Side-chain preferences of a minibinder against GreAB

A phenylalanine on a beta strand, with aromatic neighbours and acidic residues close by, marks this site on the transcription elongation factor GreAB from Pseudomonadota. The binder is a 69-residue miniprotein that meets the site mainly through its second helix.

Target sequence: MNRTATALRVLTELDHVRIDRLLSRSQQASGDALHSVLDDADIVPNRQVPADVVTMYTQVRVEDPRDGSQRKLTVCYPEDADPAAGFVSVLSPIGTALLGRRIGETAEWSAPGGTVQKLRIVELLFQPEASGDFTL

Starting binder: SEAERILERALARLNRDAEAMGPAMYRRIRILILKASGRADNPGEREHFYGYMREVERLFEEFGRRRRQ

Here is the predicted structure of the unmutated complex.
């Protein structure tokens, strides 16, 4: 019945295929955590992804639990990364921590120096699949 | 804003080039809209940018229908 609460990510079939190909081509050392996400995720058909899941190009509002500050982030492929627009690469620690999580969950990752960083997912502002866009 | 000007120019080009809007151009324009929304931390701008998303979708579907007919 219950799986461990810390392990279940949900990915669309399209995102899984695209990210797998990205990792096959990548020469960056940052892929180990993302490989684990791909290996462990619950993979669903694109049209069946729940509307509360952070898919690729989902824009979220997140909250830093330390001070309550909020910002918008969008998980994207590396070529679209843009800090001023809140676009974070799925290859980055923060992008990997967000991918496949749901509203109300907390994304965690290690910053340089070993400090654990956390952001709580407060709101999905735009999910391509919920908007009828299955090709973004 | 600068983001809105960029988007208006992209939409104007789309309307002018009626021959075809391909999937790559459609995807690029949608990403530009999302980036504009990300830069604008104004609470009301999300609905404004949803308007651009709907317009781009309408144009893409219209071009698809013209090809089938």
């Amino acid at each position: 019945m219950n799986r461990t609460a810390t392990a279940l990510r949900v990915l669309t079939e399209l995102d899984h295929v695209r990210i797998d190909r990205l990792l096959s081509r990548s020469q960056q050392a940052s892929g180990d955590a993302l490989h684990s996400v791909l290996d462990d995720a619950d993979i669903v058909p694109n049209r069946q992804v729940p509307a509360d899941v952070v898919t690729m190009y989902t824009q979220v509002r997140v909250e830093d639990p330390r001070d309550g500050s909020q910002r918008k982030l969008t998980v994207c492929y590396p070529e679209d990364a843009d800090p001023a627009a809140g676009f974070v690469s799925v290859l980055s620690p923060i992008g990997t921590a967000l991918l496949g999580r749901r509203i109300g969950e907390t994304a965690e990752w290690s910053a340089p120096g070993g400090t654990v960083q956390k952001l709580r997912i407060v709101e999905l502002l735009f999910q391509p699949e919920a908007s009828g866009d299955f090709t973004l | 804003s600068e983001a809105e000007r960029i988007l208006e120019r992209a939409l104007a080009r789309l309307n002018r080039d009626a021959e075809a809007m391909g999937p790559a151009m459609y995807r690029r324009i949608r990403i530009l809209i999302l980036k504009a929304s990300g830069r604008a931390d104004n609470p009301g701008e999300r609905e404004h940018f949803y308007g651009y998303m709907r317009e781009v979708e309408r144009l893409f579907e219209e071009f698809g229908r013209r090809r089938r007919q």

All structures and effects on binding here are a prediction model's presumably sensible estimates, and none has been measured. Each step makes one mutation in the template, meaning the best binder so far.

1. Leu34Ala, in helix 2, is predicted to be harmless, and the template keeps leucine. Leu34 rests on target Phe87 and Phe126, with a backbone hydrogen bond to Gln59, whereas alanine only grazes Phe87. The pose shifts and binder Arg30 settles against target Phe126, which may offset the lost packing.

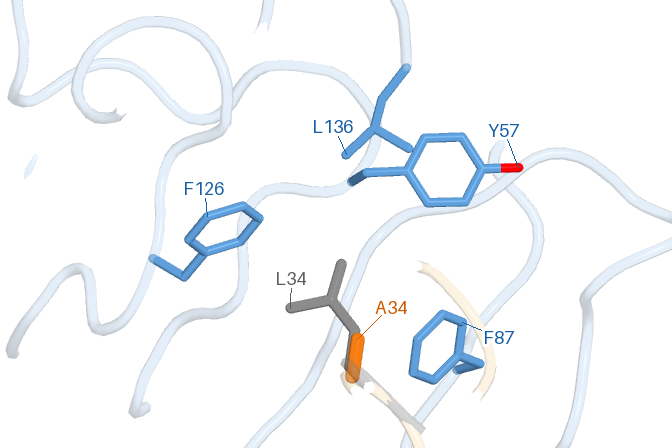
Leu34Ala beside target Tyr57, Phe87 and Phe126, with the old side chain gray, the new one orange and target residues blue. Here and below, any dashes link polar atoms that lie close in one sampled model; the discussion ignores those that don't recur across predictions.

2. Arg46Glu, in helix 3, is predicted to stabilize the complex and enters the template. Arginine touches target Leu125 but sits near another positive charge, target Arg61. Glutamate makes no lasting contact, so the benefit probably comes from relieving repulsion. Elsewhere, target Asp133 trades its salt bridge with binder Arg30 for a hydrogen bond with binder Tyr26.

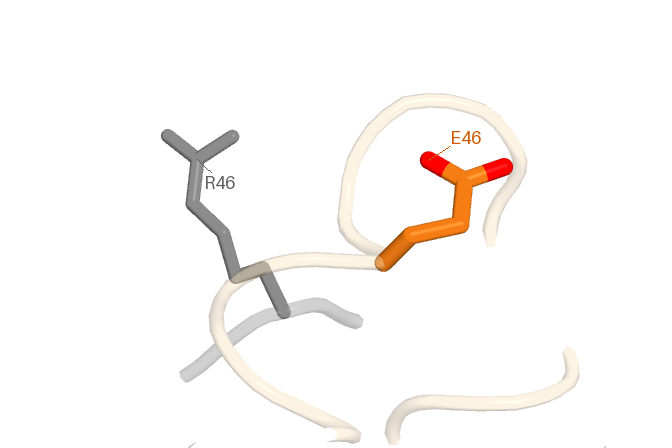
Arg46Glu, with the old binder overlaid on the new pose and no target residue near enough to draw.

3. Arg27Leu, in helix 2, is disfavored by the calculation. In this template, Arg27 hydrogen-bonds to target Tyr57, forms a salt bridge with Asp80 and lies against Leu136. Leucine retains only the Leu136 contact. The polar links are the visible loss, though that alone does not establish the cause.

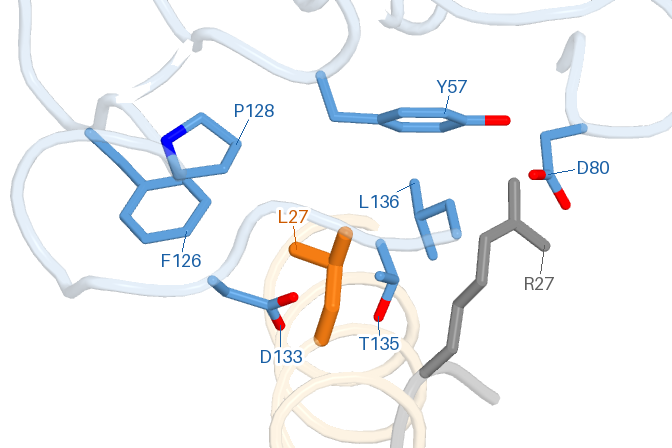
Arg27Leu with target Tyr57, Asp80 and Leu136.

4. Leu34Arg is predicted to be harmful. Leucine nestles among target Gln59, Phe87 and Phe126. Arginine keeps only Phe126 of these and adds a hydrogen bond to the backbone of target Tyr57, which likely does not repay the cost of putting a charge in a largely nonpolar patch.

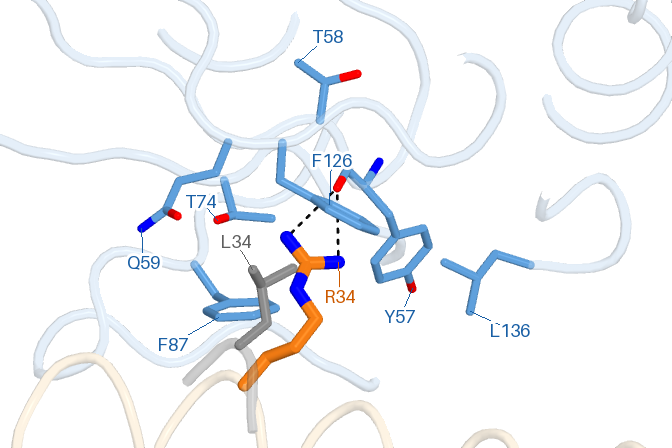
Leu34Arg among target Tyr57, Gln59, Phe87 and Phe126.

5. Glu45Leu, in the loop before helix 3, is predicted to be helpful and is carried forward. Glutamate just brushes target Ala84, and leucine has no persistent partner, so direct contacts do not explain the result. Binder Lys35 gains contact with target Asp82, hinting at an indirect effect.

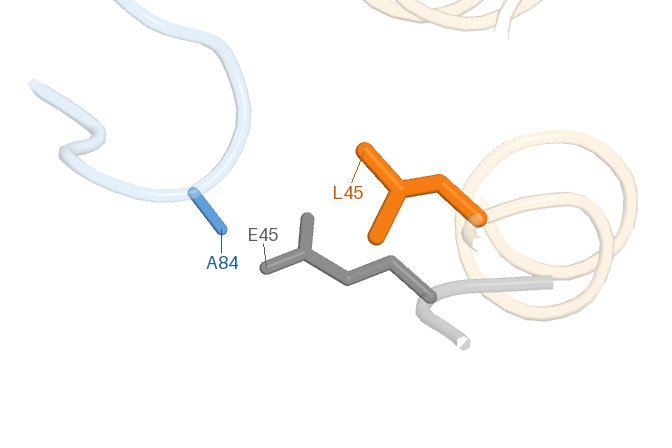
Glu45Leu near target Ala84.

6. Glu46Arg, the reverse of step 2, is predicted to destabilize the complex, so glutamate stays. Where glutamate had no regular partner, arginine touches target Leu125 and forms a salt bridge with Glu123, but again approaches Arg61. A new salt bridge apparently need not outweigh a nearby like charge and the accompanying rearrangements.

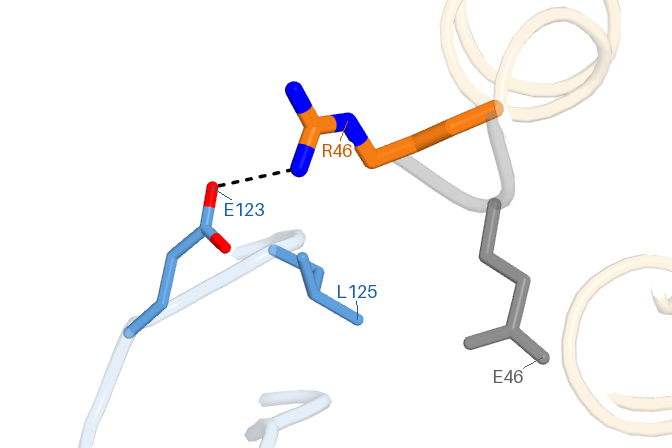
Glu46Arg with target Glu123 and Leu125, the old binder overlaid on the new pose.

7. Arg39Val, at the end of helix 2, is strongly favored by the calculation and joins the template. Arginine lies across target Ala84 and Ala85 and hydrogen-bonds to the Ala84 backbone. Valine touches only Ala85, while binder Ser37 gains a backbone hydrogen bond to target Lys72. A compact nonpolar group may suit this small alanine surface better and let the helix end settle.

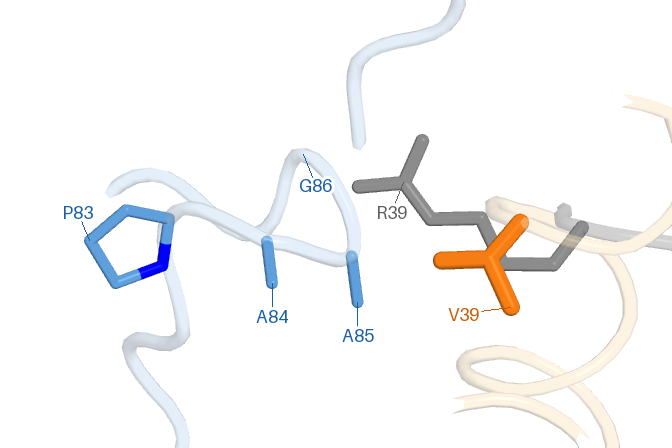
Arg39Val against target Pro83, Ala84, Ala85 and Gly86.

8. Arg27Val is predicted to be neutral, leaving the template unchanged. Valine gives up the polar links to target Tyr57 and Asp80 and sits against Thr135 and Leu136. Those links therefore look dispensable here, and the contacts do not clearly show why leucine fares worse in the earlier template.

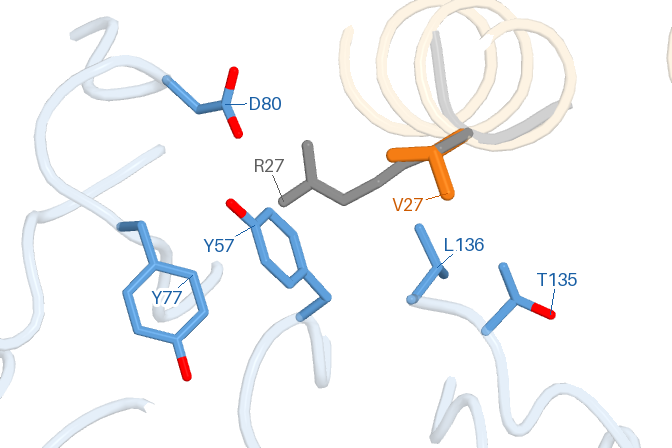
Arg27Val with target Tyr57, Asp80, Thr135 and Leu136.

9. Ile31Tyr, in helix 2, is predicted to destabilize the complex severely. Isoleucine fits against target Tyr57, Asp80 and Phe87. Tyrosine loses the Tyr57 contact, the pose moves, and binder Tyr26 and Arg27 lose their polar links. The ring is probably too bulky for this space.

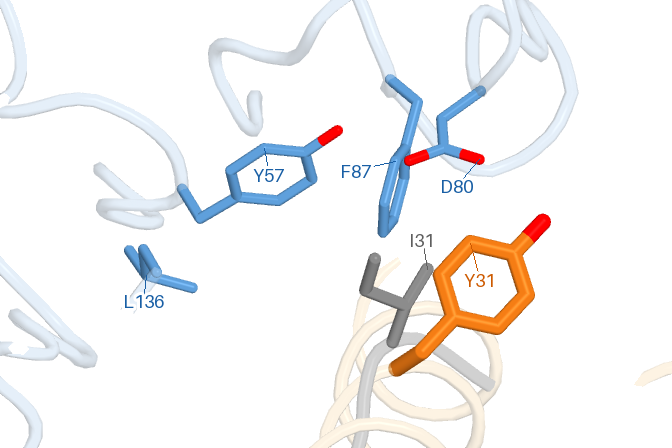
Ile31Tyr among target Tyr57, Asp80, Phe87 and Leu136.

10. Tyr26Leu, in helix 2, comes out as harmless in the prediction and is not adopted. The hydrogen bond to target Asp133 disappears, and leucine only skims Asp133 and Thr135. That bond seems to add little, although a new one between binder Ser37 and target Lys72 could compensate.

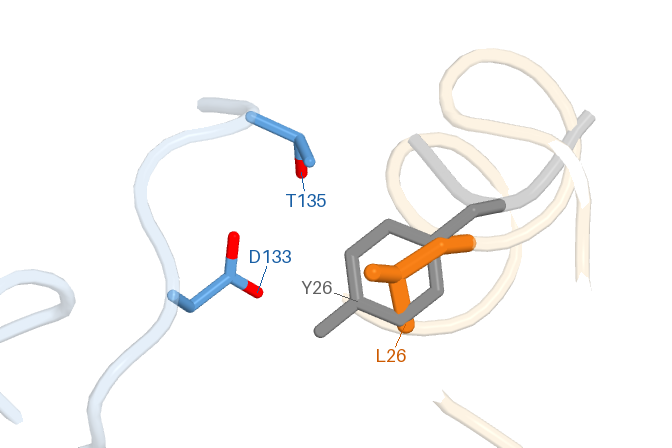
Tyr26Leu beside target Asp133 and Thr135.

11. Leu34Met is disfavored by the calculation. Methionine still meets target Phe87 and Phe126 and also reaches Tyr57, but loses leucine's packing and backbone hydrogen bond with Gln59. Since alanine drops that bond without penalty in step 1, the likelier problem is accommodating a longer, flexible side chain, as with arginine.

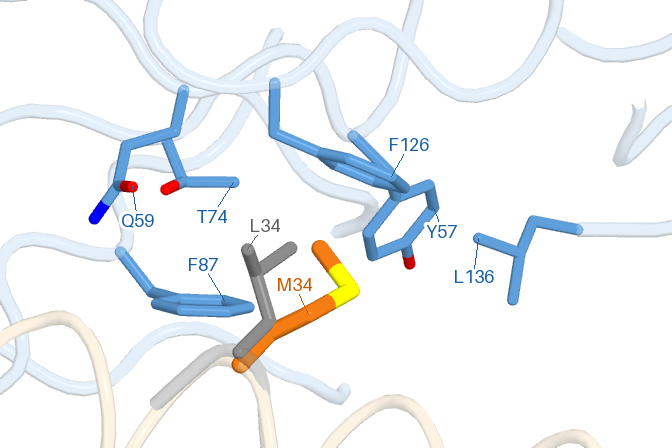
Leu34Met with target Tyr57, Gln59, Phe87 and Phe126.

12. Lys35Ser, in helix 2, is predicted to be very harmful. Lysine does two jobs: its hydrocarbon stem lies along target Ala85 and Phe87, while its amine pairs with Asp82 and hydrogen-bonds to the Asp80 backbone. Serine hardly reaches Ala85 and Phe87, and presumably lacks both the length and the charge needed.

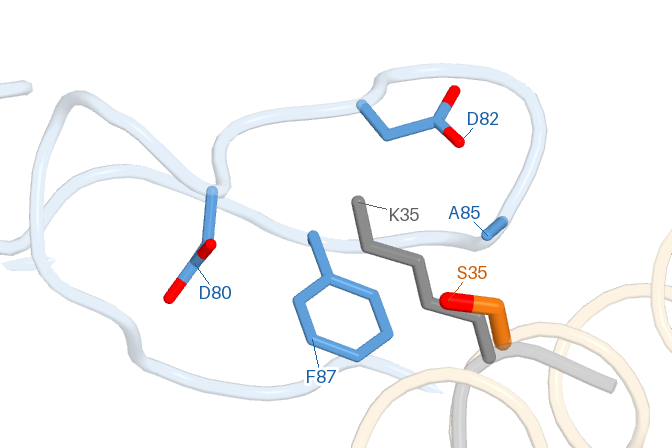
Lys35Ser among target Asp80, Asp82, Ala85 and Phe87.

13. Arg27Pro is neither favored nor disfavored by the calculation, so arginine remains. Proline loses the links to target Tyr57 and Asp80 and makes only glancing contact with Leu136, again suggesting that these links are optional. Its place early in the helix may make proline tolerable.

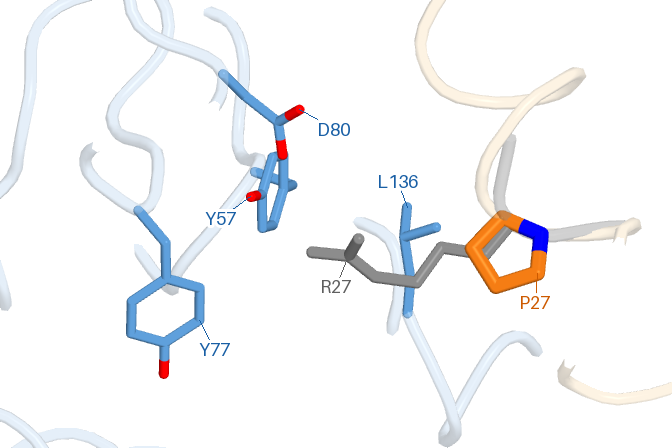
Arg27Pro near target Tyr57, Tyr77, Asp80 and Leu136.

14. Gly38Ser, late in helix 2, is predicted to make no real difference and is not kept. Glycine lightly contacts target Gln59, Lys72 and Ala85. Serine hydrogen-bonds through its backbone to Lys72 and also bonds to the Ala85 backbone. Losses elsewhere, including the contact of binder Ile31 with target Phe87, may cancel these gains.

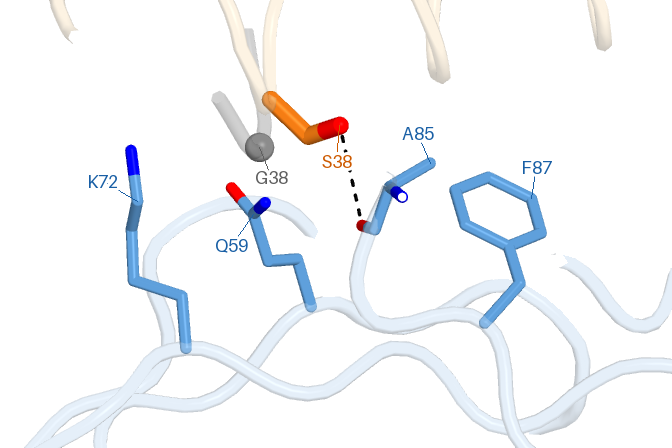
Gly38Ser with target Gln59, Lys72, Ala85 and Phe87.

15. Arg30Pro, in helix 2, is heavily disfavored by the calculation. Arginine leans on target Phe126 and Leu136, but with proline the model cannot place the binder reliably. Proline lacks a backbone amide hydrogen and, a turn deeper into the helix than position 27, plausibly disrupts it.

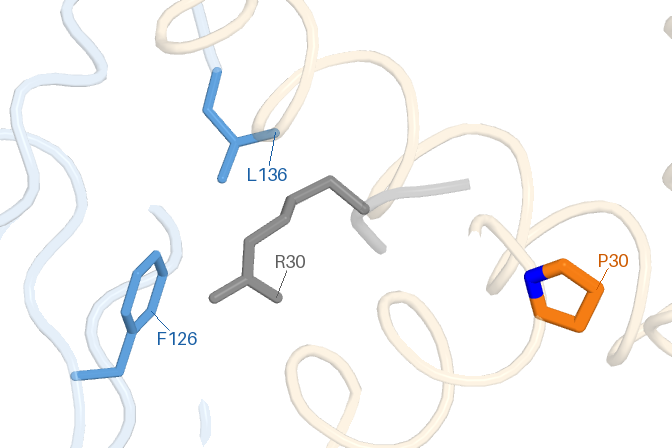
Arg30Pro overlaid on the template's pose, with target Phe126 and Leu136.

16. Lys35Glu is predicted to destabilize the complex greatly. Lysine's links to target Asp80 and Asp82 have no counterpart to inspect, because no dependable bound arrangement emerges. Glutamate would put a negative charge beside both aspartates, probably turning attraction into repulsion.

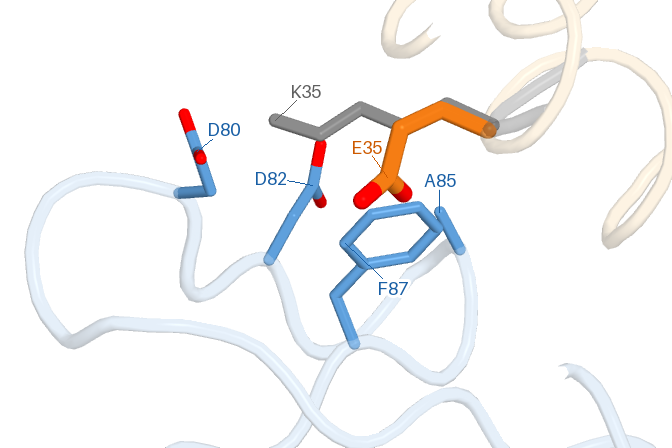
Lys35Glu overlaid on the template's pose, with target Asp80, Asp82, Ala85 and Phe87.

The best design of the series is Arg39Val/Glu45Leu/Arg46Glu, which the calculation favors over the start by a wide margin.

Final binder: SEAERILERALARLNRDAEAMGPAMYRRIRILILKASGVADNPGLEEHFYGYMREVERLFEEFGRRRRQ

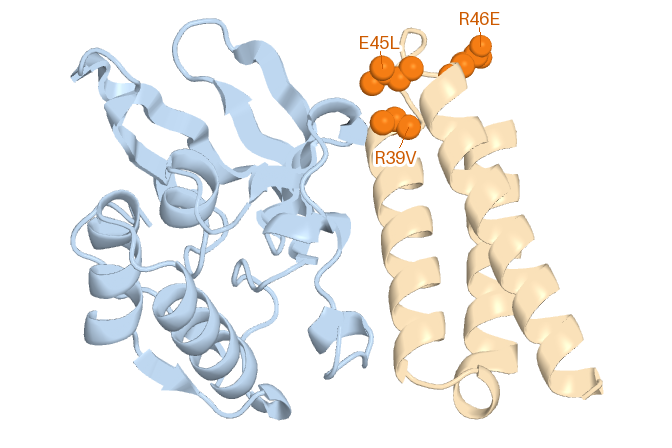
The final complex, with the target pale blue, the binder pale orange and the side chains of Arg39Val/Glu45Leu/Arg46Glu as orange spheres.

Against this target, the predictions favor an intact helix 2 carrying Ile31 and Lys35. Position 31 suits a moderately sized aliphatic group against target Tyr57 and Phe87, and position 35 a long, positive one reaching target Asp80 and Asp82. Leucine fits position 34, with alanine tolerated in the starting design, and compact valine is much preferred to arginine at 39. Away from direct contact, the predictions prefer Leu45 and Glu46.

Binder positions 26, 27 and 38 are more forgiving, although leucine at 27 is disfavored. The choices to avoid, according to the predictions, are proline at 30, a bulky ring at 31, long flexible side chains at 34, a short or acidic residue at 35, and arginine at 46 near target Arg61.